# Minibinder substitutions against a Streptomyces HEAT repeat domain-containing protein

Target sequence: MVRACARYVVRQHGVDPLPWYRRRCGEPGDPALPPGAAIGLAECGERADAALLWPLLAHPVPGVRARAVAGLRTLDVTDTPRLLPLLEDTAPGVVRETTMLLLPSARSLDPGRLAARLAPDRPRHIRAAAFRLLDAYGGLERLRAAVALLEDPDPRLRFRAEQSIRHWRPSADLPRGHPEAAQLLRISRHLFSPREYRGRQWEIGTVG

Starting binder: RTFSLEEFLDIMDYFVEIYGDRLARSDKYKEFRAAVENSGKTEFDEDEFLELMEHLPDIIPDLDNDDDDDD

In silico complex, binder last:
Amino acid sequence: MVRACARYVVRQHGVDPLPWYRRRCGEPGDPALPPGAAIGLAECGERADAALLWPLLAHPVPGVRARAVAGLRTLDVTDTPRLLPLLEDTAPGVVRETTMLLLPSARSLDPGRLAARLAPDRPRHIRAAAFRLLDAYGGLERLRAAVALLEDPDPRLRFRAEQSIRHWRPSADLPRGHPEAAQLLRISRHLFSPREYRGRQWEIGTVG
Amino acid sequence: RTFSLEEFLDIMDYFVEIYGDRLARSDKYKEFRAAVENSGKTEFDEDEFLELMEHLPDIIPDLDNDDDDDD
């Protein structure tokens, strides 16, 4: 809202901001680059302008990195190998924006590497992002990740994990009576009524 | 084309009119306005004008916010 209003004012003073956005984002080493220029480029520009955003993912200012990722999402451009390192960025805003961009392609990610980021000694923003991606990945990987977070020190992550478990259903390709699925549901039994738990046991083929 | 300090301050006043006293009282807004007023510059070229204008969305709280508390 504010950004669109500022551009409206700029245009009312006879200035087209797009050439300026392209010039400023084309100077990726400039520590004084206004972070909003990356978003402005994406909102006013073309998909080809993503070429100017990719170098900004390495910018020293976290606000510039986060807005460059948001700009790539606005342009509907993704490149998983180039984005993966940003999931371990020290700035929570960068990790959050990168997670949002990668969610639609979560199934293209390595779930083992994501699961390693759930370790309790990792910063909260990194654990949260890893879980969001594993939750979107689905299947047994989702259940395994959610059960791992049942004793996470952060109550918001514990709540998300509990909700994920309550809504979990086996995928069609999960073998019936799968031992790990049965174990993980048993660990999380307290989240279900007796009737609900029996239903999950039926769905995975451990009873009946 | 050049833009006067007066023109830019009129634009900042316009944003205060739109977004209210919360903007005028914010430390970020006060610091930015003071920095512009104390720069010693009374005229800005187009590039300088756009640099100033691009900072405004980042200093306006609650309206273009990048809150880290969200999931």
């Amino acid at each position: 809202m504010v950004r669109a209003c500022a551009r409206y004012v700029v245009r009312q003073h006879g200035v087209d901001p797009l050439p300026w956005y392209r010039r400023r984002c084309g100077e990726p080493g400039d520590p004084a680059l206004p972070p909003g220029a990356a978003i402005g480029l994406a909102e006013c520009g073309e998909r080809a302008d993503a070429a100017l955003l990719w170098p900004l993912l390495a910018h020293p200012v976290p606000g510039v990195r986060a807005r460059a990722v948001a700009g790539l999402r606005t342009l509907d451009v993704t490149d998983t190998p180039r984005l993966l390192p940003l999931l371990e960025d020290t700035a929570p805003g960068v990790v959050r924006e990168t997670t949002m961009l990668l969610l639609p392609s979560a199934r293209s990610l390595d779930p083992g590497r994501l699961a390693a980021r759930l370790a309790p000694d990792r910063p909260r923003h990194i654990r949260a992002a890893a879980f969001r991606l594993l939750d979107a990945y689905g299947g047994l990987e989702r259940l395994r990740a959610a059960v791992a977070l049942l004793e996470d020190p952060d109550p918001r992550l514990r709540f998300r994990a509990e909700q994920s478990i309550r809504h979990w259903r086996p995928s069609a390709d999960l073998p019936r009576g799968h031992p790990e699925a049965a174990q993980l549901l048993r660990i999380s039994r307290h989240l279900f009524s007796p009737r609900e738990y029996r239903g999950r046991q039926w769905e995975i083929g451990t009873v009946g | 084309r050049t833009f006067s300090l007066e023109e830019f301050l009129d634009i900042m006043d316009y944003f205060v009119e739109i977004y209210g006293d919360r903007l005028a009282r914010s430390d970020k807004y006060k610091e930015f306005r003071a920095a512009v007023e104390n720069s010693g510059k009374t005229e800005f070229d187009e590039d300088e004008f756009l640099e100033l204008m691009e900072h405004l969305p980042d200093i306006i709280p609650d309206l273009d916010n990048d809150d880290d508390d969200d999931d």

All structures and binding outcomes here are computational predictions, and none has been measured.

## D64S

D64S, in binder helix 4, ranked about the same as the starting design, which remained the reference. Neither aspartate nor serine made lasting contact with the target, so the lost charge probably had little to act on.

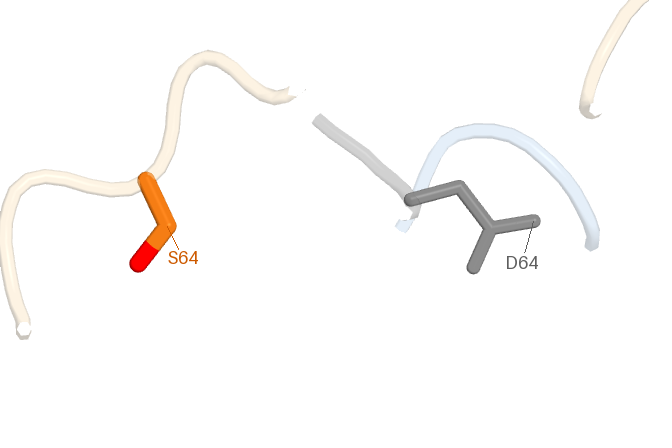
D64S with no target residue near enough to draw; close-ups show the old side chain in gray, the new one in orange and target residues in blue. Only one of the repeated predictions is pictured each time, with dashes for its possible hydrogen bonds; some don't hold up in repeat predictions, and the text doesn't count them.

## D58E

The helix 4 mutant D58E ranked better and became the reference. Aspartate had only grazed target R3, P35 and R67. Glutamate formed salt bridges with both arginines and a hydrogen bond to the backbone of target G36. Its extra methylene probably brought the carboxylate within easier reach of this basic patch.

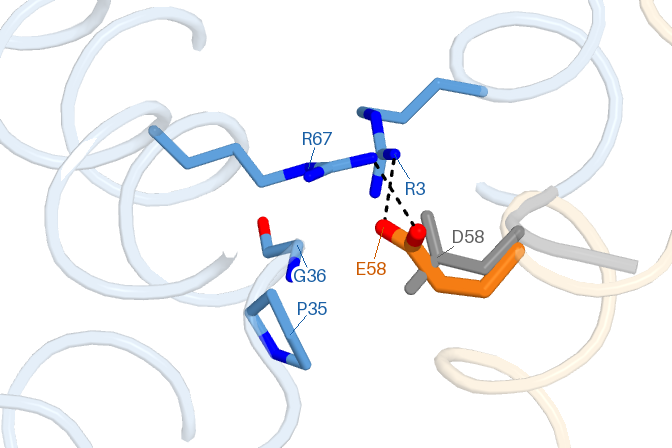
D58E with target R3, P35, G36 and R67.

## E51D

Shortening a helix 4 acid with E51D left the ranking essentially unchanged, and the reference stood. Aspartate kept the salt bridge with target R24 but gave up glutamate's packing against target W20, suggesting that this packing contributed little.

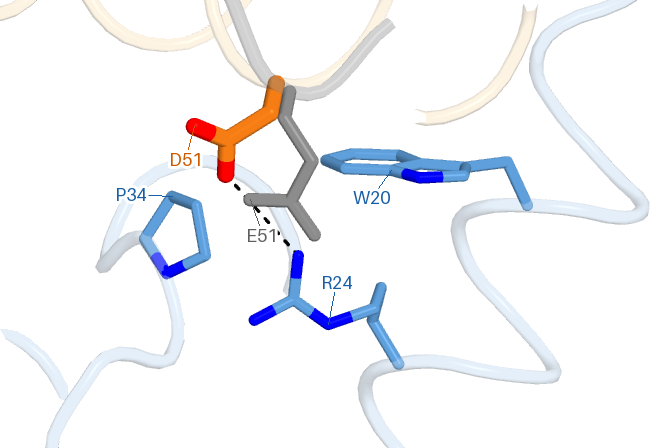
E51D with target W20, R24 and P34.

## L50A

L50A, also in helix 4, ranked far worse and was discarded. Leucine had rested against a hydrophobic patch formed by target V10, V15, P17 and W20. The mutant could not be placed on the target with confidence, so its contacts were unknown, but a methyl group was probably too small to cover that surface.

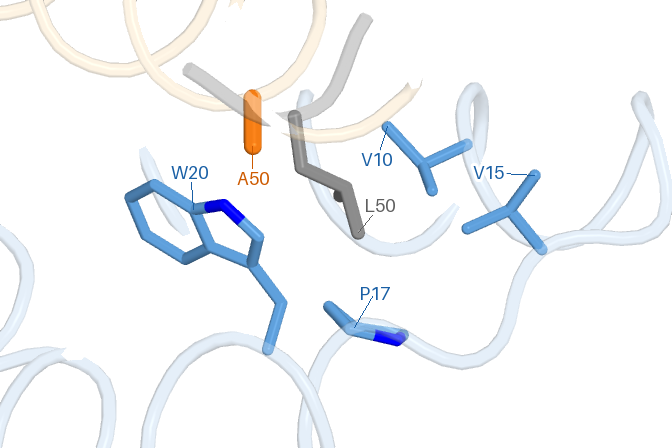
L50A with target V10, V15, P17 and W20.

## I11L

The helix 1 substitution I11L ranked far worse than the reference and was dropped. Isoleucine had packed against target V9 and H13, whereas the mutant yielded no reliable binding arrangement. Leucine has the same size and similar hydrophobicity but branches farther from the backbone, so shape may have mattered here.

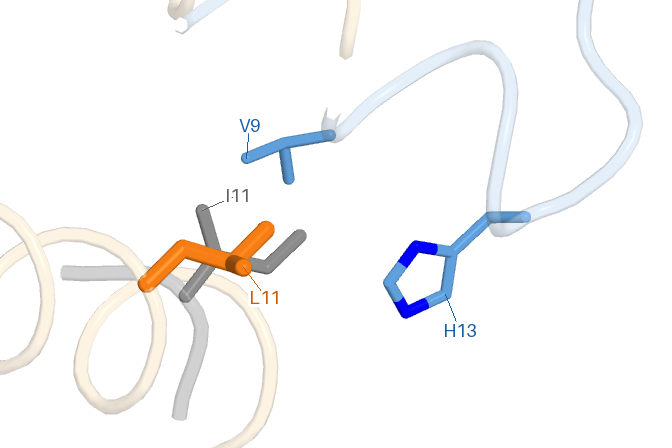
I11L with target V9 and H13.

## P57S

With P57S in helix 4, the design ranked worse, so proline stayed. Its ring had lain against target V2, R3 and A6. Serine still touched V2 and hydrogen-bonded to R3, but lost A6.

Contacts shifted elsewhere too. Binder F3 moved from target V15 to V10 and H13, and binder F15 reached target M1, while binder I11 lost target H13 and binder Y14 lost target V9. The rigid, nonpolar ring may have helped seat the binder in a way that a hydroxyl could not.

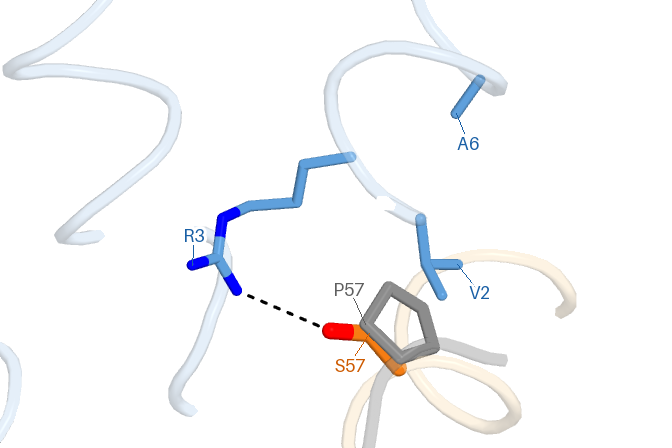
P57S with target V2, R3 and A6.

## P61E

Replacing another helix 4 proline through P61E gave a mutant that ranked better, and it became the reference, carrying D58E with it. P61 had made no consistent target contact. Glutamate packed against target V2 and formed salt bridges with target R3 and R67, so added charge complementarity was a likely reason for the gain.

Elsewhere, D69 in the binder's acidic tail gained packing and a salt bridge with target R156, while binder E54 lost its hydrogen bond to target Y21.

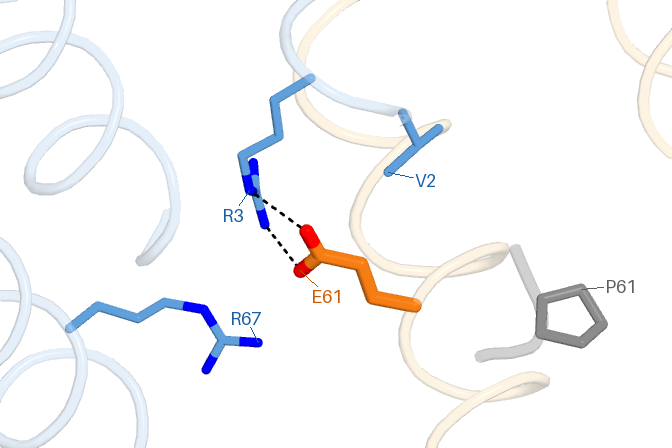
P61E with target V2, R3 and R67.

## Y14L

Y14L in helix 1 ranked level with the reference and was not adopted. Tyrosine had packed against target V9, which leucine only brushed, and binder D69 stopped packing on target R156. Neither contact appeared essential.

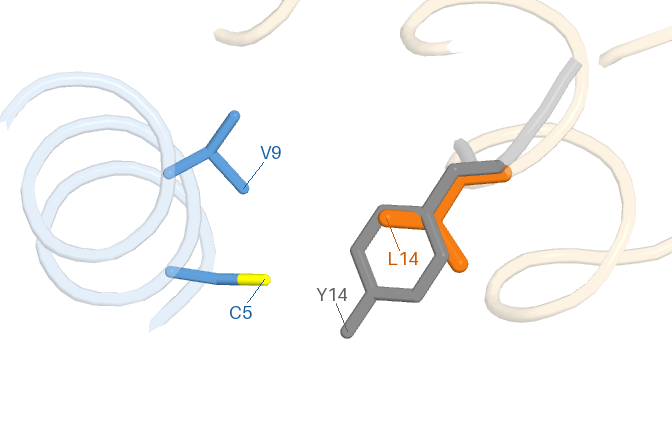
Y14L with target C5 and V9.

## I60T

The I60T mutant, altered in helix 4, ranked worse and was set aside. Both side chains touched target V2, but threonine offers a smaller, more polar surface, plausibly a poorer partner for valine. Binder E61 also lost its packing on V2, and binder D69 its packing on target R156. New contacts from binder F3, F15 and E58 to target H13, V2 and P35, respectively, evidently did not compensate.

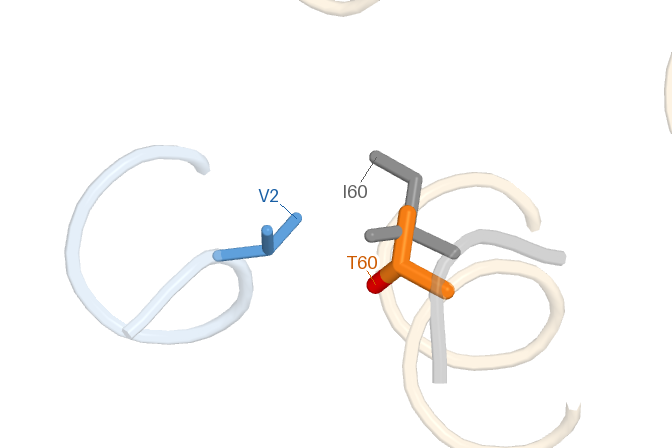
I60T with target V2.

## I11L with D58E and P61E

On the reference that now included P61E, I11L again ranked far worse and was rejected. This time leucine was modelled against target V9 and H13, just as isoleucine had been. The only loss was binder D69 packing on target R156, which Y14L had also lost without penalty. The contacts therefore did not explain the drop, although both I11L mutants were consistent with a need for isoleucine's shape.

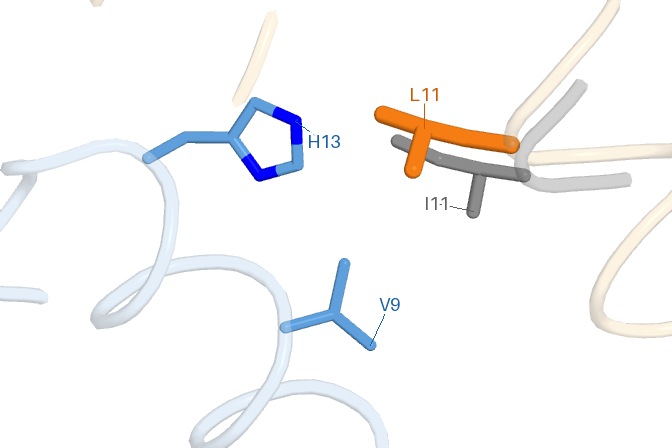
I11L with target V9 and H13.

## E58D

E58D restored the original helix 4 aspartate and ranked worse, so glutamate was retained. In this background, aspartate kept the salt bridges with target R3 and R67 and the hydrogen bond to the target G36 backbone, and added packing on target P35. Binder E54 gained contacts with target Y21, and binder D62 paired with R67, while binder D69 lost its hold on target R156.

These changes offered no clear explanation. Glutamate was preferred in both comparisons at position 58, but simple reach could not be the whole reason.

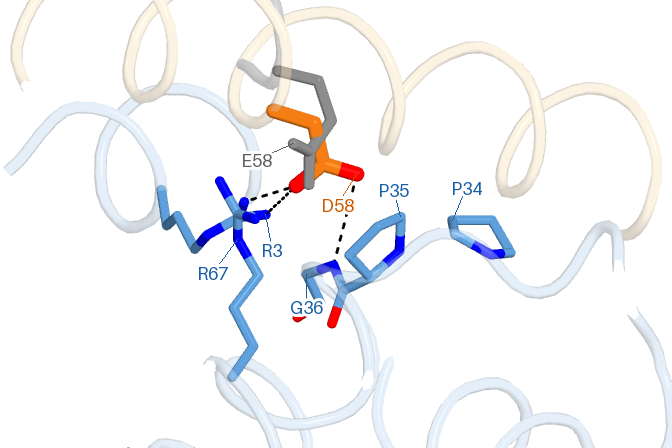
E58D with target R3, P34, P35, G36 and R67.

## E54F

E54F put an aromatic ring on helix 4 and ranked better, becoming the reference with D58E and P61E retained. Glutamate had formed a salt bridge with target R3 and packed against target W20, P34 and G36. Phenylalanine instead settled among target A6, R7, V10, P17, W20 and Y21. Covering this largely hydrophobic pocket probably outweighed the lost charge pair.

Binder E51 gained a hydrogen bond to W20, binder E58 packed on P34, and binder D70 paired with target R124. Meanwhile, binder L50 lost P17, and R3 lost both its packing with binder P57 and its salt bridge with binder E58.

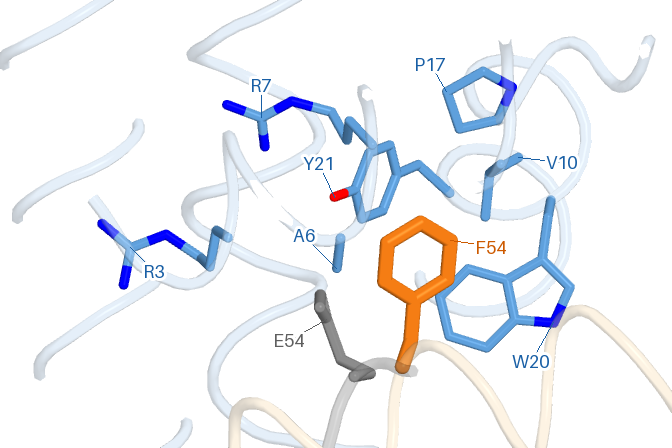
E54F with target R3, A6, R7, V10, P17, W20 and Y21.

## D27K

Reversing a charge in binder helix 3 with D27K made no appreciable difference to the ranking, and it was not kept. Neither side chain engaged the target steadily, which likely explained the tolerance.

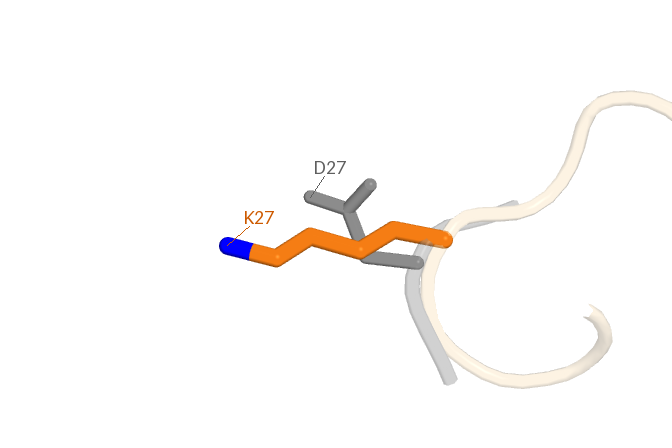
D27K, with no target residue close enough to be drawn.

## D47N

D47N in helix 4 ranked on a par with the reference, which stayed in place. The salt bridge with target R23 became a hydrogen bond, and binder E51 formed its own salt bridge with R23, possibly compensating. In the tail, binder D70 and D71 lost their salt bridges with target R124 and R156, respectively, at no evident net cost.

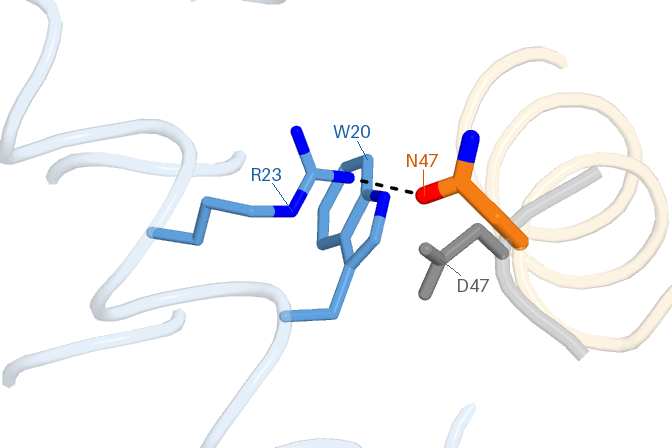
D47N with target W20 and R23.

## I18V

The helix 1 mutant I18V ranked about the same and was not carried forward. Isoleucine had only skimmed target C5, and the shorter valine made no persistent contact, so there was probably little to lose. Binder D71 switched its salt bridge from target R156 to R96.

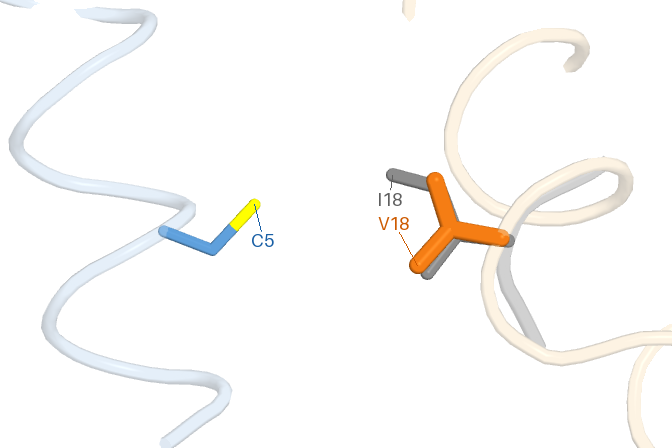
I18V with target C5.

## The final design

The best design combined E54F, D58E and P61E. It ranked far better than the start, and its interface was predicted with confidence.

Final binder: RTFSLEEFLDIMDYFVEIYGDRLARSDKYKEFRAAVENSGKTEFDEDEFLELMFHLPEIIEDLDNDDDDDD

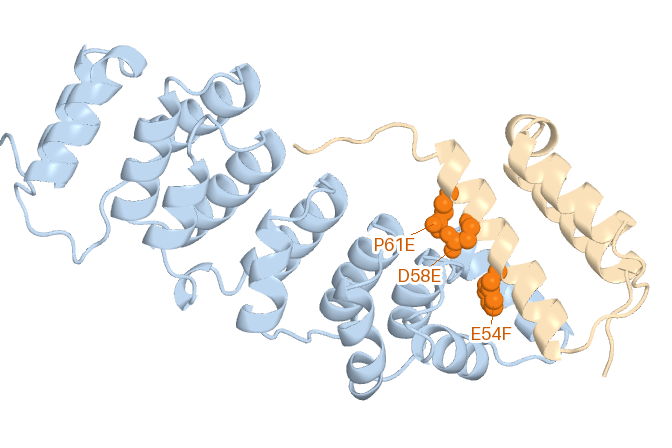
The final complex, with the target in pale blue, the binder in pale orange and side chains that differ from the start as orange spheres.

## What the predictions favor

The predictions favored nonpolar side chains over the target's N-terminal helix and the patch around its W20. On the binder, that meant phenylalanine at 54, leucine at 50, isoleucine at 11 and 60, and proline at 57. Binder F3, F15, Y19, F49 and M53 also packed against this face, but were never substituted.

Beside that surface, glutamate was favored at binder positions 58 and 61, near target R3 and R67. In the final model, E61 paired with both arginines, while E58 contacted target P34 and the G36 backbone. Binder positions 14, 18, 27, 47, 51 and 64 tolerated the substitutions tried, and the acidic tail's shifting salt bridges looked less dependable.

The changes to avoid, by these predictions, were shrinking binder L50, making binder P57 or I60 small and polar, and shortening binder E58. Even the conservative-looking I11L carried a large predicted penalty in both backgrounds.